# Engineering an antibody Fv against a Bacteroidota HMA domain

The target is a Bacteroidota protein containing a heavy-metal-associated (HMA) domain.

Target sequence: MKRAKLLIVFLLVTIAFSSNAQSKKLVKESFKVWGKCDMCQERIEDFSYEIEGVKFCRWNISTKIFNVKYDPKKTSTEKIQKAIASIGHDTELYSAKEEDYNNLHFCCKYERKK

The binder is an antibody Fv with heavy (HC) and light (LC) chains, each numbered sequentially rather than by an antibody scheme.

Starting binder: VH: EVQLLESGGDLIQPGGSLRLSCAASGVTRGLRAMSWVRQAPGKGLEWVSIIFASGSTYYADSVKGRFTISRDNSKNTLYLQMHSLRAEDTAVYYCARLESLDYRFVWGKGTTVTVSS VL: DIVMTQSPSFLSASVGDRVTITCRASQGVTINLAWYQQKPGKAPKLLIQAASTLASGVPSRFSGSGSGTEFTLTISSLQPEDFATYYCQQDYDLPFTFGQGTKVEIK

Predicted structure:
Amino acid sequence: MKRAKLLIVFLLVTIAFSSNAQSKKLVKESFKVWGKCDMCQERIEDFSYEIEGVKFCRWNISTKIFNVKYDPKKTSTEKIQKAIASIGHDTELYSAKEEDYNNLHFCCKYERKK
Amino acid sequence: EVQLLESGGDLIQPGGSLRLSCAASGVTRGLRAMSWVRQAPGKGLEWVSIIFASGSTYYADSVKGRFTISRDNSKNTLYLQMHSLRAEDTAVYYCARLESLDYRFVWGKGTTVTVSS
Amino acid sequence: DIVMTQSPSFLSASVGDRVTITCRASQGVTINLAWYQQKPGKAPKLLIQAASTLASGVPSRFSGSGSGTEFTLTISSLQPEDFATYYCQQDYDLPFTFGQGTKVEIK
Repeated sequence: MKRAKLLIVFLLVTIAFSSNAQSKKLVKESFKVWGKCDMCQERIEDFSYEIEGVKFCRWNISTKIFNVKYDPKKTSTEKIQKAIASIGHDTELYSAKEEDYNNLHFCCKYERKK
Repeated sequence: EVQLLESGGDLIQPGGSLRLSCAASGVTRGLRAMSWVRQAPGKGLEWVSIIFASGSTYYADSVKGRFTISRDNSKNTLYLQMHSLRAEDTAVYYCARLESLDYRFVWGKGTTVTVSS
Repeated sequence: DIVMTQSPSFLSASVGDRVTITCRASQGVTINLAWYQQKPGKAPKLLIQAASTLASGVPSRFSGSGSGTEFTLTISSLQPEDFATYYCQQDYDLPFTFGQGTKVEIK
């Protein structure tokens, strides 16, 4: 539990605001995901929104940078990167299996991570 | 469950203009990649156009310069604006949504465009 | 554009027959090939994706094989409800072109 009551050391909080003031803390993170084209953007983003705990994501086609907000109680950067690799896209922490990469369509055949 | 319903097909004279609409329901993440495919009477399927979530568009050579694919994400509606219509544009026009994970299309029911004097 | 050519364009067969339809691509498309069934007045229905993967709810008498430029759809025992036109489509590169179709009639 985030101890909102432990935070009263800094300020008295009215009871009227406290019950829903304890928003879940989301983590923002950025990492490279390998991909090539609009189809890759569709795949990476659509799949990532299906990962439990992911609240927002965007993969930039030009920079290859994946930006994500997620609930750390439900997932982590390691789980997200491993999941994205499982659909054929290399990430900073995980490389896709060769068979998953080979099943990508031609327009999605990016240059693999070294 | 994704459902697609096309509308706006009509009988129109050569040289005319027409706008097709495709209303999508069950799209939890919005339209994403959307396509038009057509089928002339008694003929096979012909891919026409696609628009990606990025806004990038692609067209078959047979319609470039005459057709414009677009969308209104707030209404979950895909459009095909057709200009300079020709007899060979006569077809059933299908709206299709690309399920990007397995590269398959979910199809609408089609709307009929007839270009005739 | 990648040209997809189906053979035959038309066939007639009896219930219980094994039916084979072929599709040739003008250049290699790896396994990025789908098969669709279309009945009169209906939108196409996906049968096979990725050359050999049976779509959900499709009867097991349908199967697909091939890679590169040569692909086959097989119906192991033709049923009355299999009267339809069958299309291959490459989804390897834009434009995602279709074969001209194979019309199957049942005697």

The site centers on a helical stretch of the target, where acidic D38, E42, E45 and D46 lie among M39, R43, F47 and Y49. Beside it, target N103, H105 and F106 form a second patch.

All structures and binding outcomes here are computed predictions, with no measurements behind them. Each mutant is compared with the parent sequence, meaning the best design so far.

## The HC CDR1 and CDR2 contacts

The first mutation, HC S54->I, replaces a serine that hydrogen bonds to target D38. Predicted affinity falls sharply relative to the parent sequence. The mutant cannot be placed reliably on the target. Isoleucine has no hydroxyl to offer the carboxylate, and its branched side chain may crowd it.

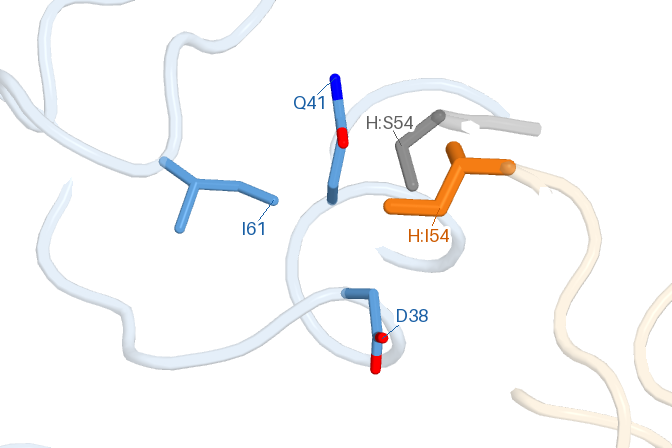
HC S54->I near target D38, Q41 and I61, with the old side chain gray, the new one orange and target residues blue. Throughout, dashed lines are the polar contacts of just the one model drawn; the description keeps to bonds found in a majority of the models.

HC R29->V changes an arginine that rests against target Y49. With this mutation, binding would probably be severely compromised. No dependable binding mode emerges. Arginine can lay its long side chain along an aromatic ring, and valine may be too short to do so.

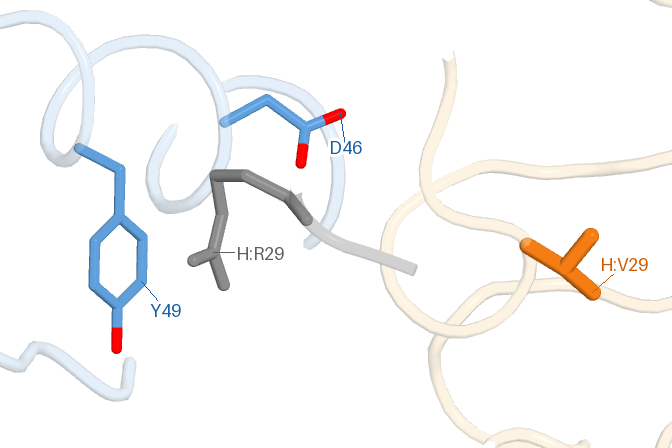
HC R29->V, laid onto the parent's pose, with target D46 and Y49.

HC R29->L offers target Y49 a larger hydrophobic residue in place of the same arginine. It is predicted to reduce affinity greatly. The binder's placement is again uncertain, suggesting that hydrocarbon bulk cannot substitute for arginine's reach or positive charge.

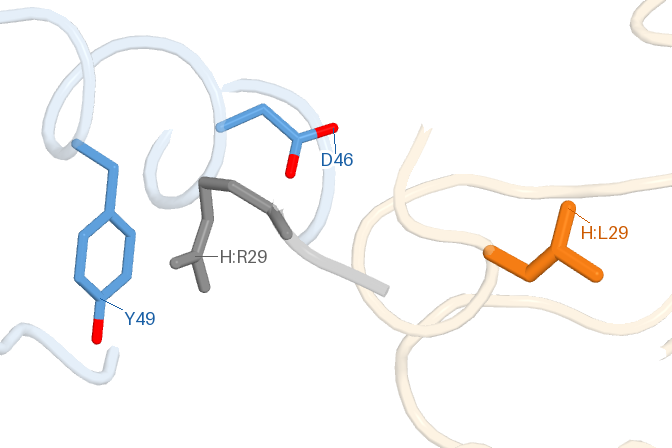
HC R29->L, laid onto the parent's pose, with target D46 and Y49.

HC F52->L removes a ring that lies against target D38, M39 and E42. Computed affinity drops far below that of the parent sequence. The model finds no convincing complex, perhaps because leucine lacks the broad, flat face needed to span this part of the helix.

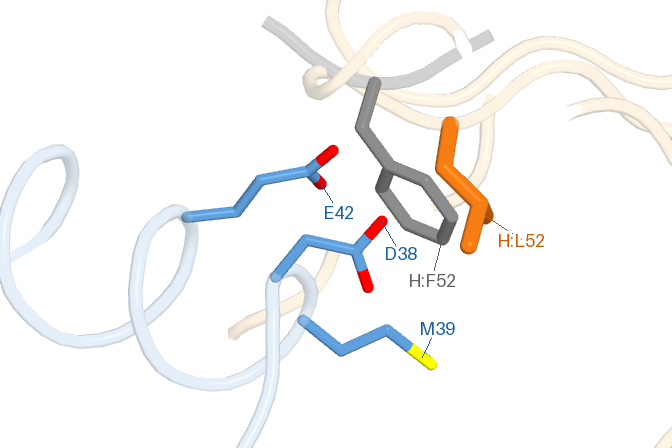
HC F52->L beside target D38, M39 and E42.

## The HC loops around the acidic helix

In CDR3, HC Y103->E replaces a tyrosine that contacts target M39, R43, H105 and C108 and hydrogen bonds to the H105 backbone. Binding would probably be little changed, and the parent sequence stays. Glutamate finds no lasting partner, HC L98 leaves target M39, and HC S100 loses its contacts with target E42. The contacts do not explain why these losses cost so little.

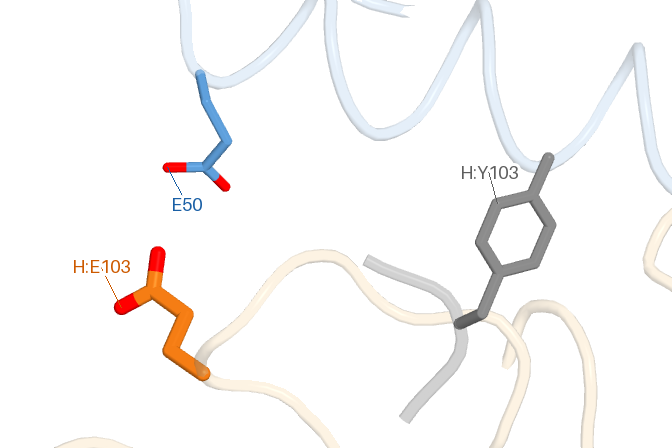
HC Y103->E with target E50, the parent binder laid onto the mutant's pose.

HC R32->H alters an arginine that leans on target E42 and forms salt bridges with E42, E45 and D46. The mutation is predicted to weaken affinity severely. No well-defined pose remains. Histidine is shorter and mostly uncharged at neutral pH, so it probably cannot engage the cluster of carboxylates.

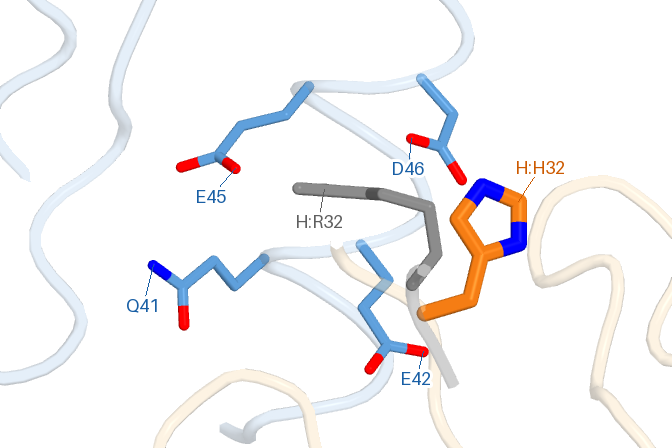
HC R32->H among target Q41, E42, E45 and D46.

HC S54->K exchanges the hydroxyl bonded to target D38 for a long, positive side chain. Modelled affinity decreases relative to the parent sequence. Lysine only grazes target Q41 and forms no salt bridge with D38. Elsewhere, LC N32 gains a hydrogen bond to the target L104 backbone, while HC A33 loses its packing against target E42. Opposite charge apparently helps little when the side chain overshoots its partner.

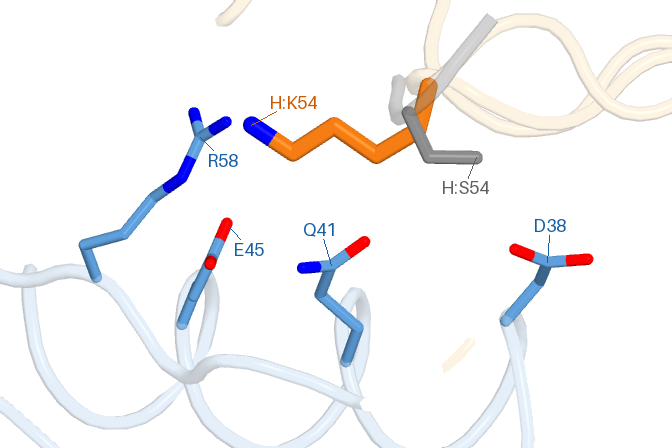
HC S54->K with target D38, Q41, E45 and R58.

HC S54->F puts an aromatic ring in place of the same hydrogen bond donor. Binding would probably be compromised, and the mutant has no trustworthy pose. Together, isoleucine, lysine and phenylalanine suggest that target D38 is best met here by a small polar residue.

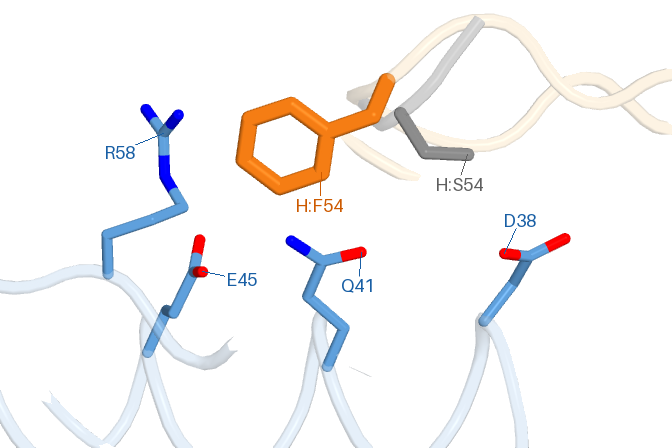
HC S54->F with target D38, Q41, E45 and R58.

HC A53->T changes an alanine that hydrogen bonds to target E42 through its backbone. The mutation is predicted to enhance affinity, and this mutant becomes the parent sequence. Threonine keeps the backbone bond and adds its own hydroxyl bond to E42. This fuller engagement of the carboxylate appears to outweigh the hydrogen bonds lost between HC A33 and target E42 and between HC Y58 and target D38.

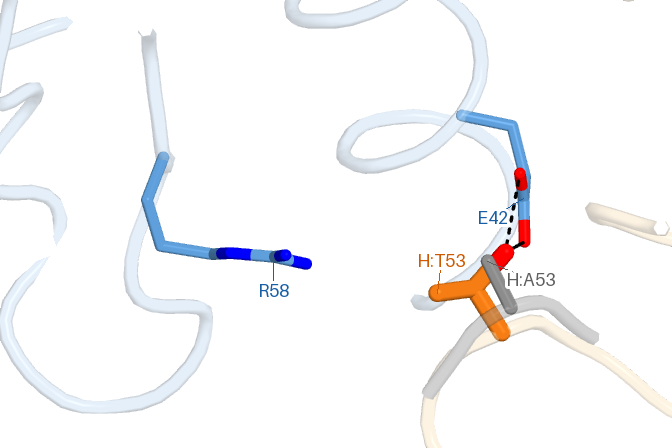
HC A53->T near target E42 and R58.

HC F52->L is now made beside the new threonine, again removing the ring that covers target D38, M39 and E42. Predicted affinity decreases steeply, and the binder's position is unresolved. The neighboring hydrogen bond does not seem to make the aromatic surface dispensable.

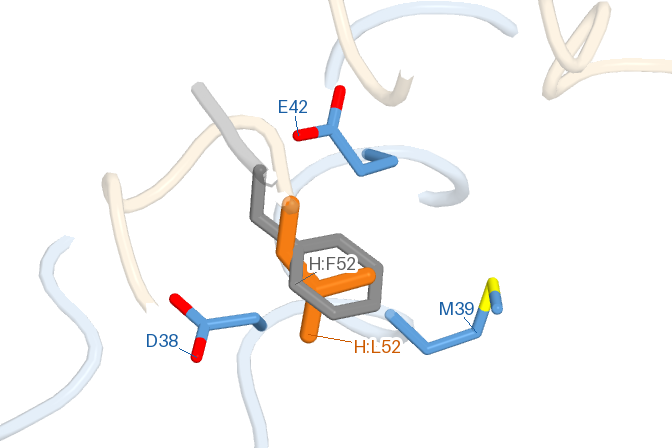
HC F52->L, laid onto the parent's pose, with target D38, M39 and E42.

## The target patch from N103 to F106 and its surroundings

LC I31->T changes a CDR1 residue with no persistent target contact. If it were adopted, binding would probably be much the same, so the parent sequence is retained. Threonine just brushes target N103, probably too lightly to matter.

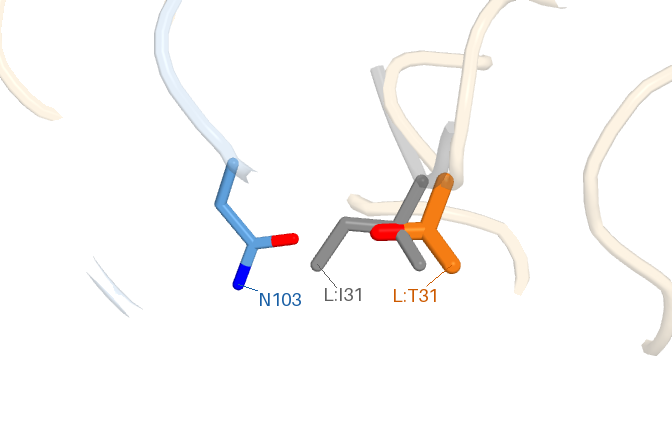
LC I31->T beside target N103.

HC Y103->M replaces the tyrosine lying against target M39, R43, H105 and C108, which in this parent also hydrogen bonds to R43. The mutation is predicted to enhance affinity greatly and is carried forward with HC A53->T. Methionine keeps only the contact with target M39, and HC S100 loses its packing against target R43. A flexible, nonpolar side chain may settle here with less strain than a rigid ring, without the cost of burying glutamate's charge. The contacts alone do not account for the gain.

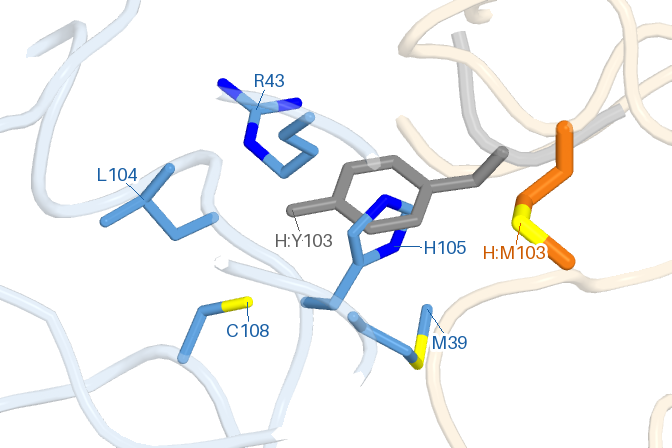
HC Y103->M among target M39, R43, L104, H105 and C108.

Over in CDR2, HC Y58->F removes the hydroxyl from a tyrosine that now only skims target D38. Computed affinity roughly matches that of the parent sequence, which stays unchanged. Phenylalanine makes no stable contact, suggesting that the hydroxyl contributes little in this background.

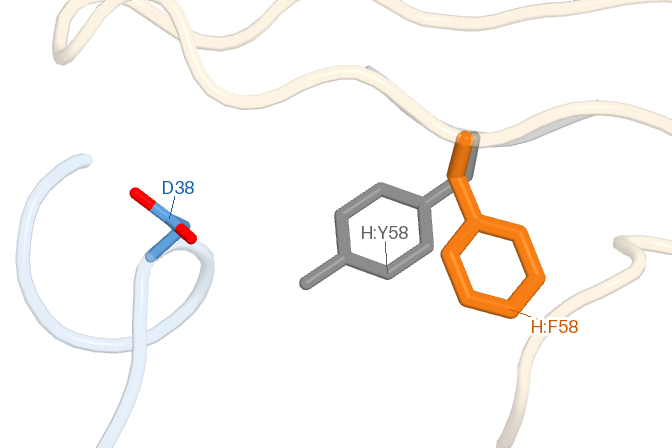
HC Y58->F near target D38.

LC D93->S changes a CDR3 aspartate that sits against target F106. Binding would probably be unaffected, and the mutation is not kept. Serine maintains the contact, while HC S100 regains its packing against target R43. The F106 contact apparently does not require a negative charge.

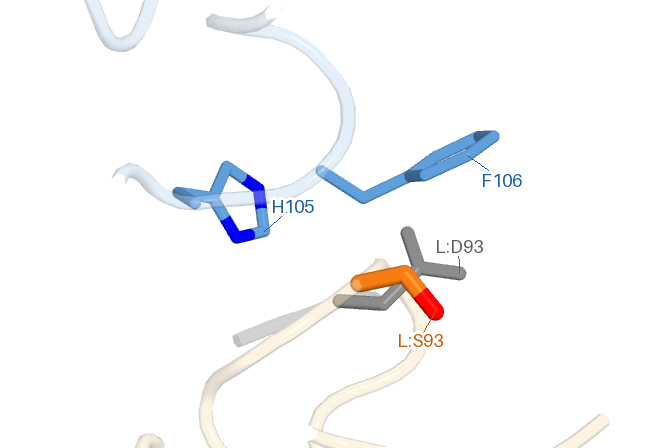
LC D93->S with target H105 and F106.

LC D91->G removes the side chain of a residue whose backbone hydrogen bonds to target H105. The mutation is predicted to enhance affinity and joins the parent sequence. Glycine makes only a glancing contact with H105, and HC L101 loses contact with target F47, so the contacts offer no direct explanation. Removing a carboxylate may spare the cost of stripping away its water, or glycine may let the loop relax.

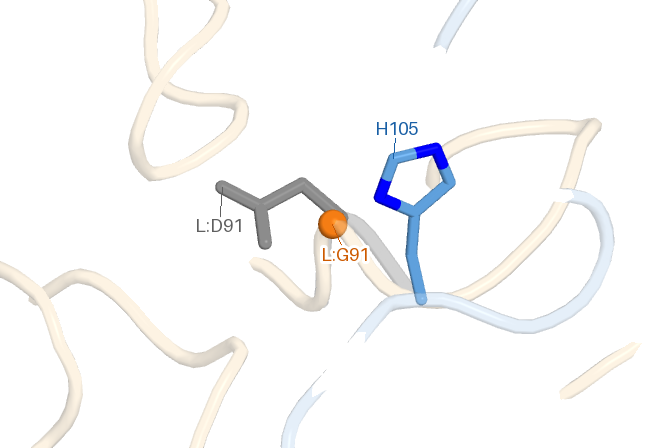
LC D91->G beside target H105.

## The surface around target F47 and Y49

HC R29->K replaces the arginine against target Y49 with another long, positive residue. Predicted affinity is about level with the parent sequence, and arginine stays. Lysine preserves the Y49 contact and adds a salt bridge to target E50. Length and charge seem sufficient here, while the extra bridge brings no evident benefit.

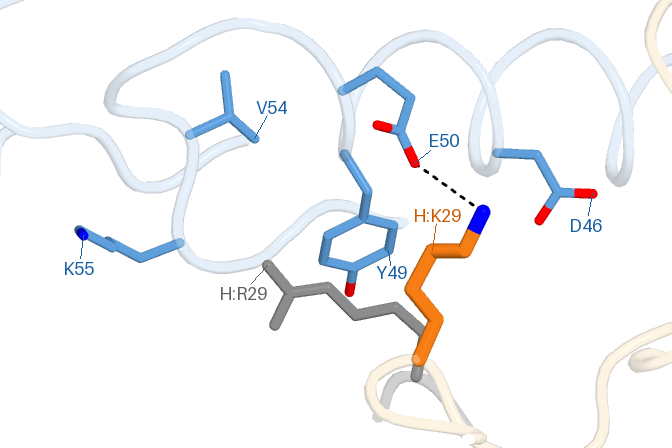
HC R29->K with target D46, Y49, E50, V54 and K55.

HC L101->I moves the branch point of a leucine that touches target I87 and hydrogen bonds through its backbone to target R43. Binding would probably remain as it is, and leucine is retained. Isoleucine keeps the backbone bond but lies against target R43 and F47 instead of I87, while the HC S100 backbone gains a bond to R43. This looks like an even exchange of contacts.

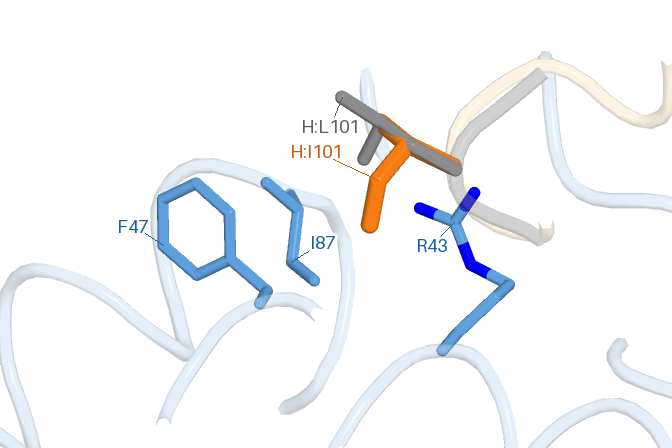
HC L101->I among target R43, F47 and I87.

HC R29->L is made in the current parent sequence, where arginine still rests on target Y49. It is predicted to reduce affinity and is not kept. Leucine has no sustained contact with the target. Nearby HC R32 loses its salt bridges to target E42 and E45, although it gains packing against D46 and the HC A33 backbone bonds to E42 again. A long, positive residue at HC position 29 may therefore help align CDR1 with the acidic helix.

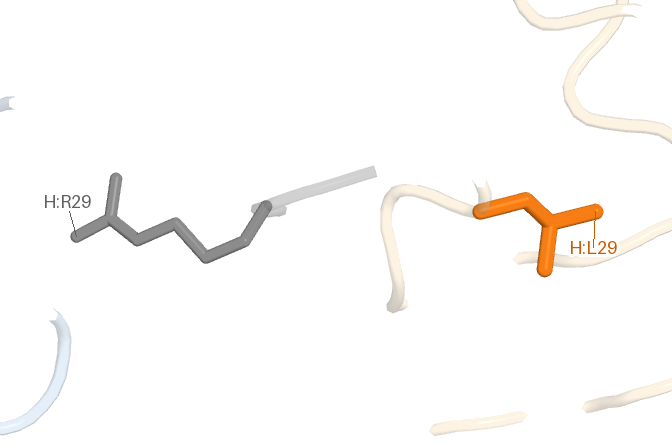
HC R29->L, with the parent binder laid onto the mutant's pose and no target residue near enough to draw.

## The whole interface

The best design carries HC A53->T, HC Y103->M and LC D91->G. It is predicted to bind far better than the starting Fv, with a confidently modelled interface.

Final binder: VH: EVQLLESGGDLIQPGGSLRLSCAASGVTRGLRAMSWVRQAPGKGLEWVSIIFTSGSTYYADSVKGRFTISRDNSKNTLYLQMHSLRAEDTAVYYCARLESLDMRFVWGKGTTVTVSS VL: DIVMTQSPSFLSASVGDRVTITCRASQGVTINLAWYQQKPGKAPKLLIQAASTLASGVPSRFSGSGSGTEFTLTISSLQPEDFATYYCQQGYDLPFTFGQGTKVEIK

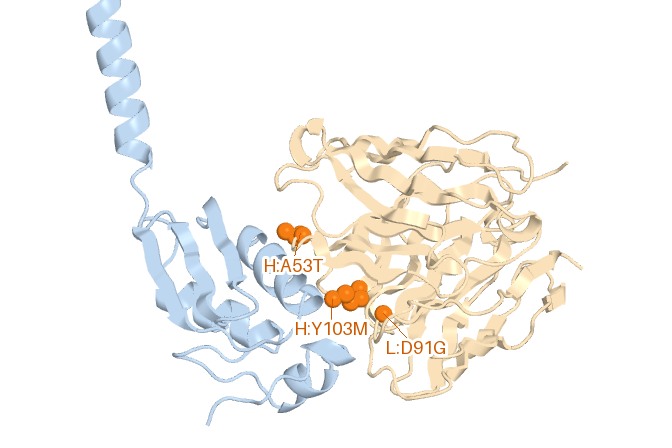
The final complex, with the target pale blue, the binder pale orange and side chains that differ from the start as orange spheres.

Along the acidic helix, the predictions favor positive charge and well-placed hydroxyls. HC R32 bridges target E42, E45 and D46, HC T53 bonds to E42, and HC S54 and S56 bond to D38. They also favor an aromatic ring at HC position 52, spanning target D38, M39 and E42, and arginine or lysine at HC position 29, against target Y49.

Toward the second patch, the predictions favor flexible, nonpolar methionine at HC position 103, which meets target M39, R43 and H105 in the final model, and glycine at LC position 91. LC CDR1 lies against target N103, and LC Y92 covers target H105 and F106. HC positions 58 and 101 and LC positions 31 and 93 tolerate the substitutions tried.

The changes to avoid, on these predictions, are a bulky residue at HC position 54, leucine at HC position 52, histidine at HC position 32, and a shorter hydrophobic residue at HC position 29.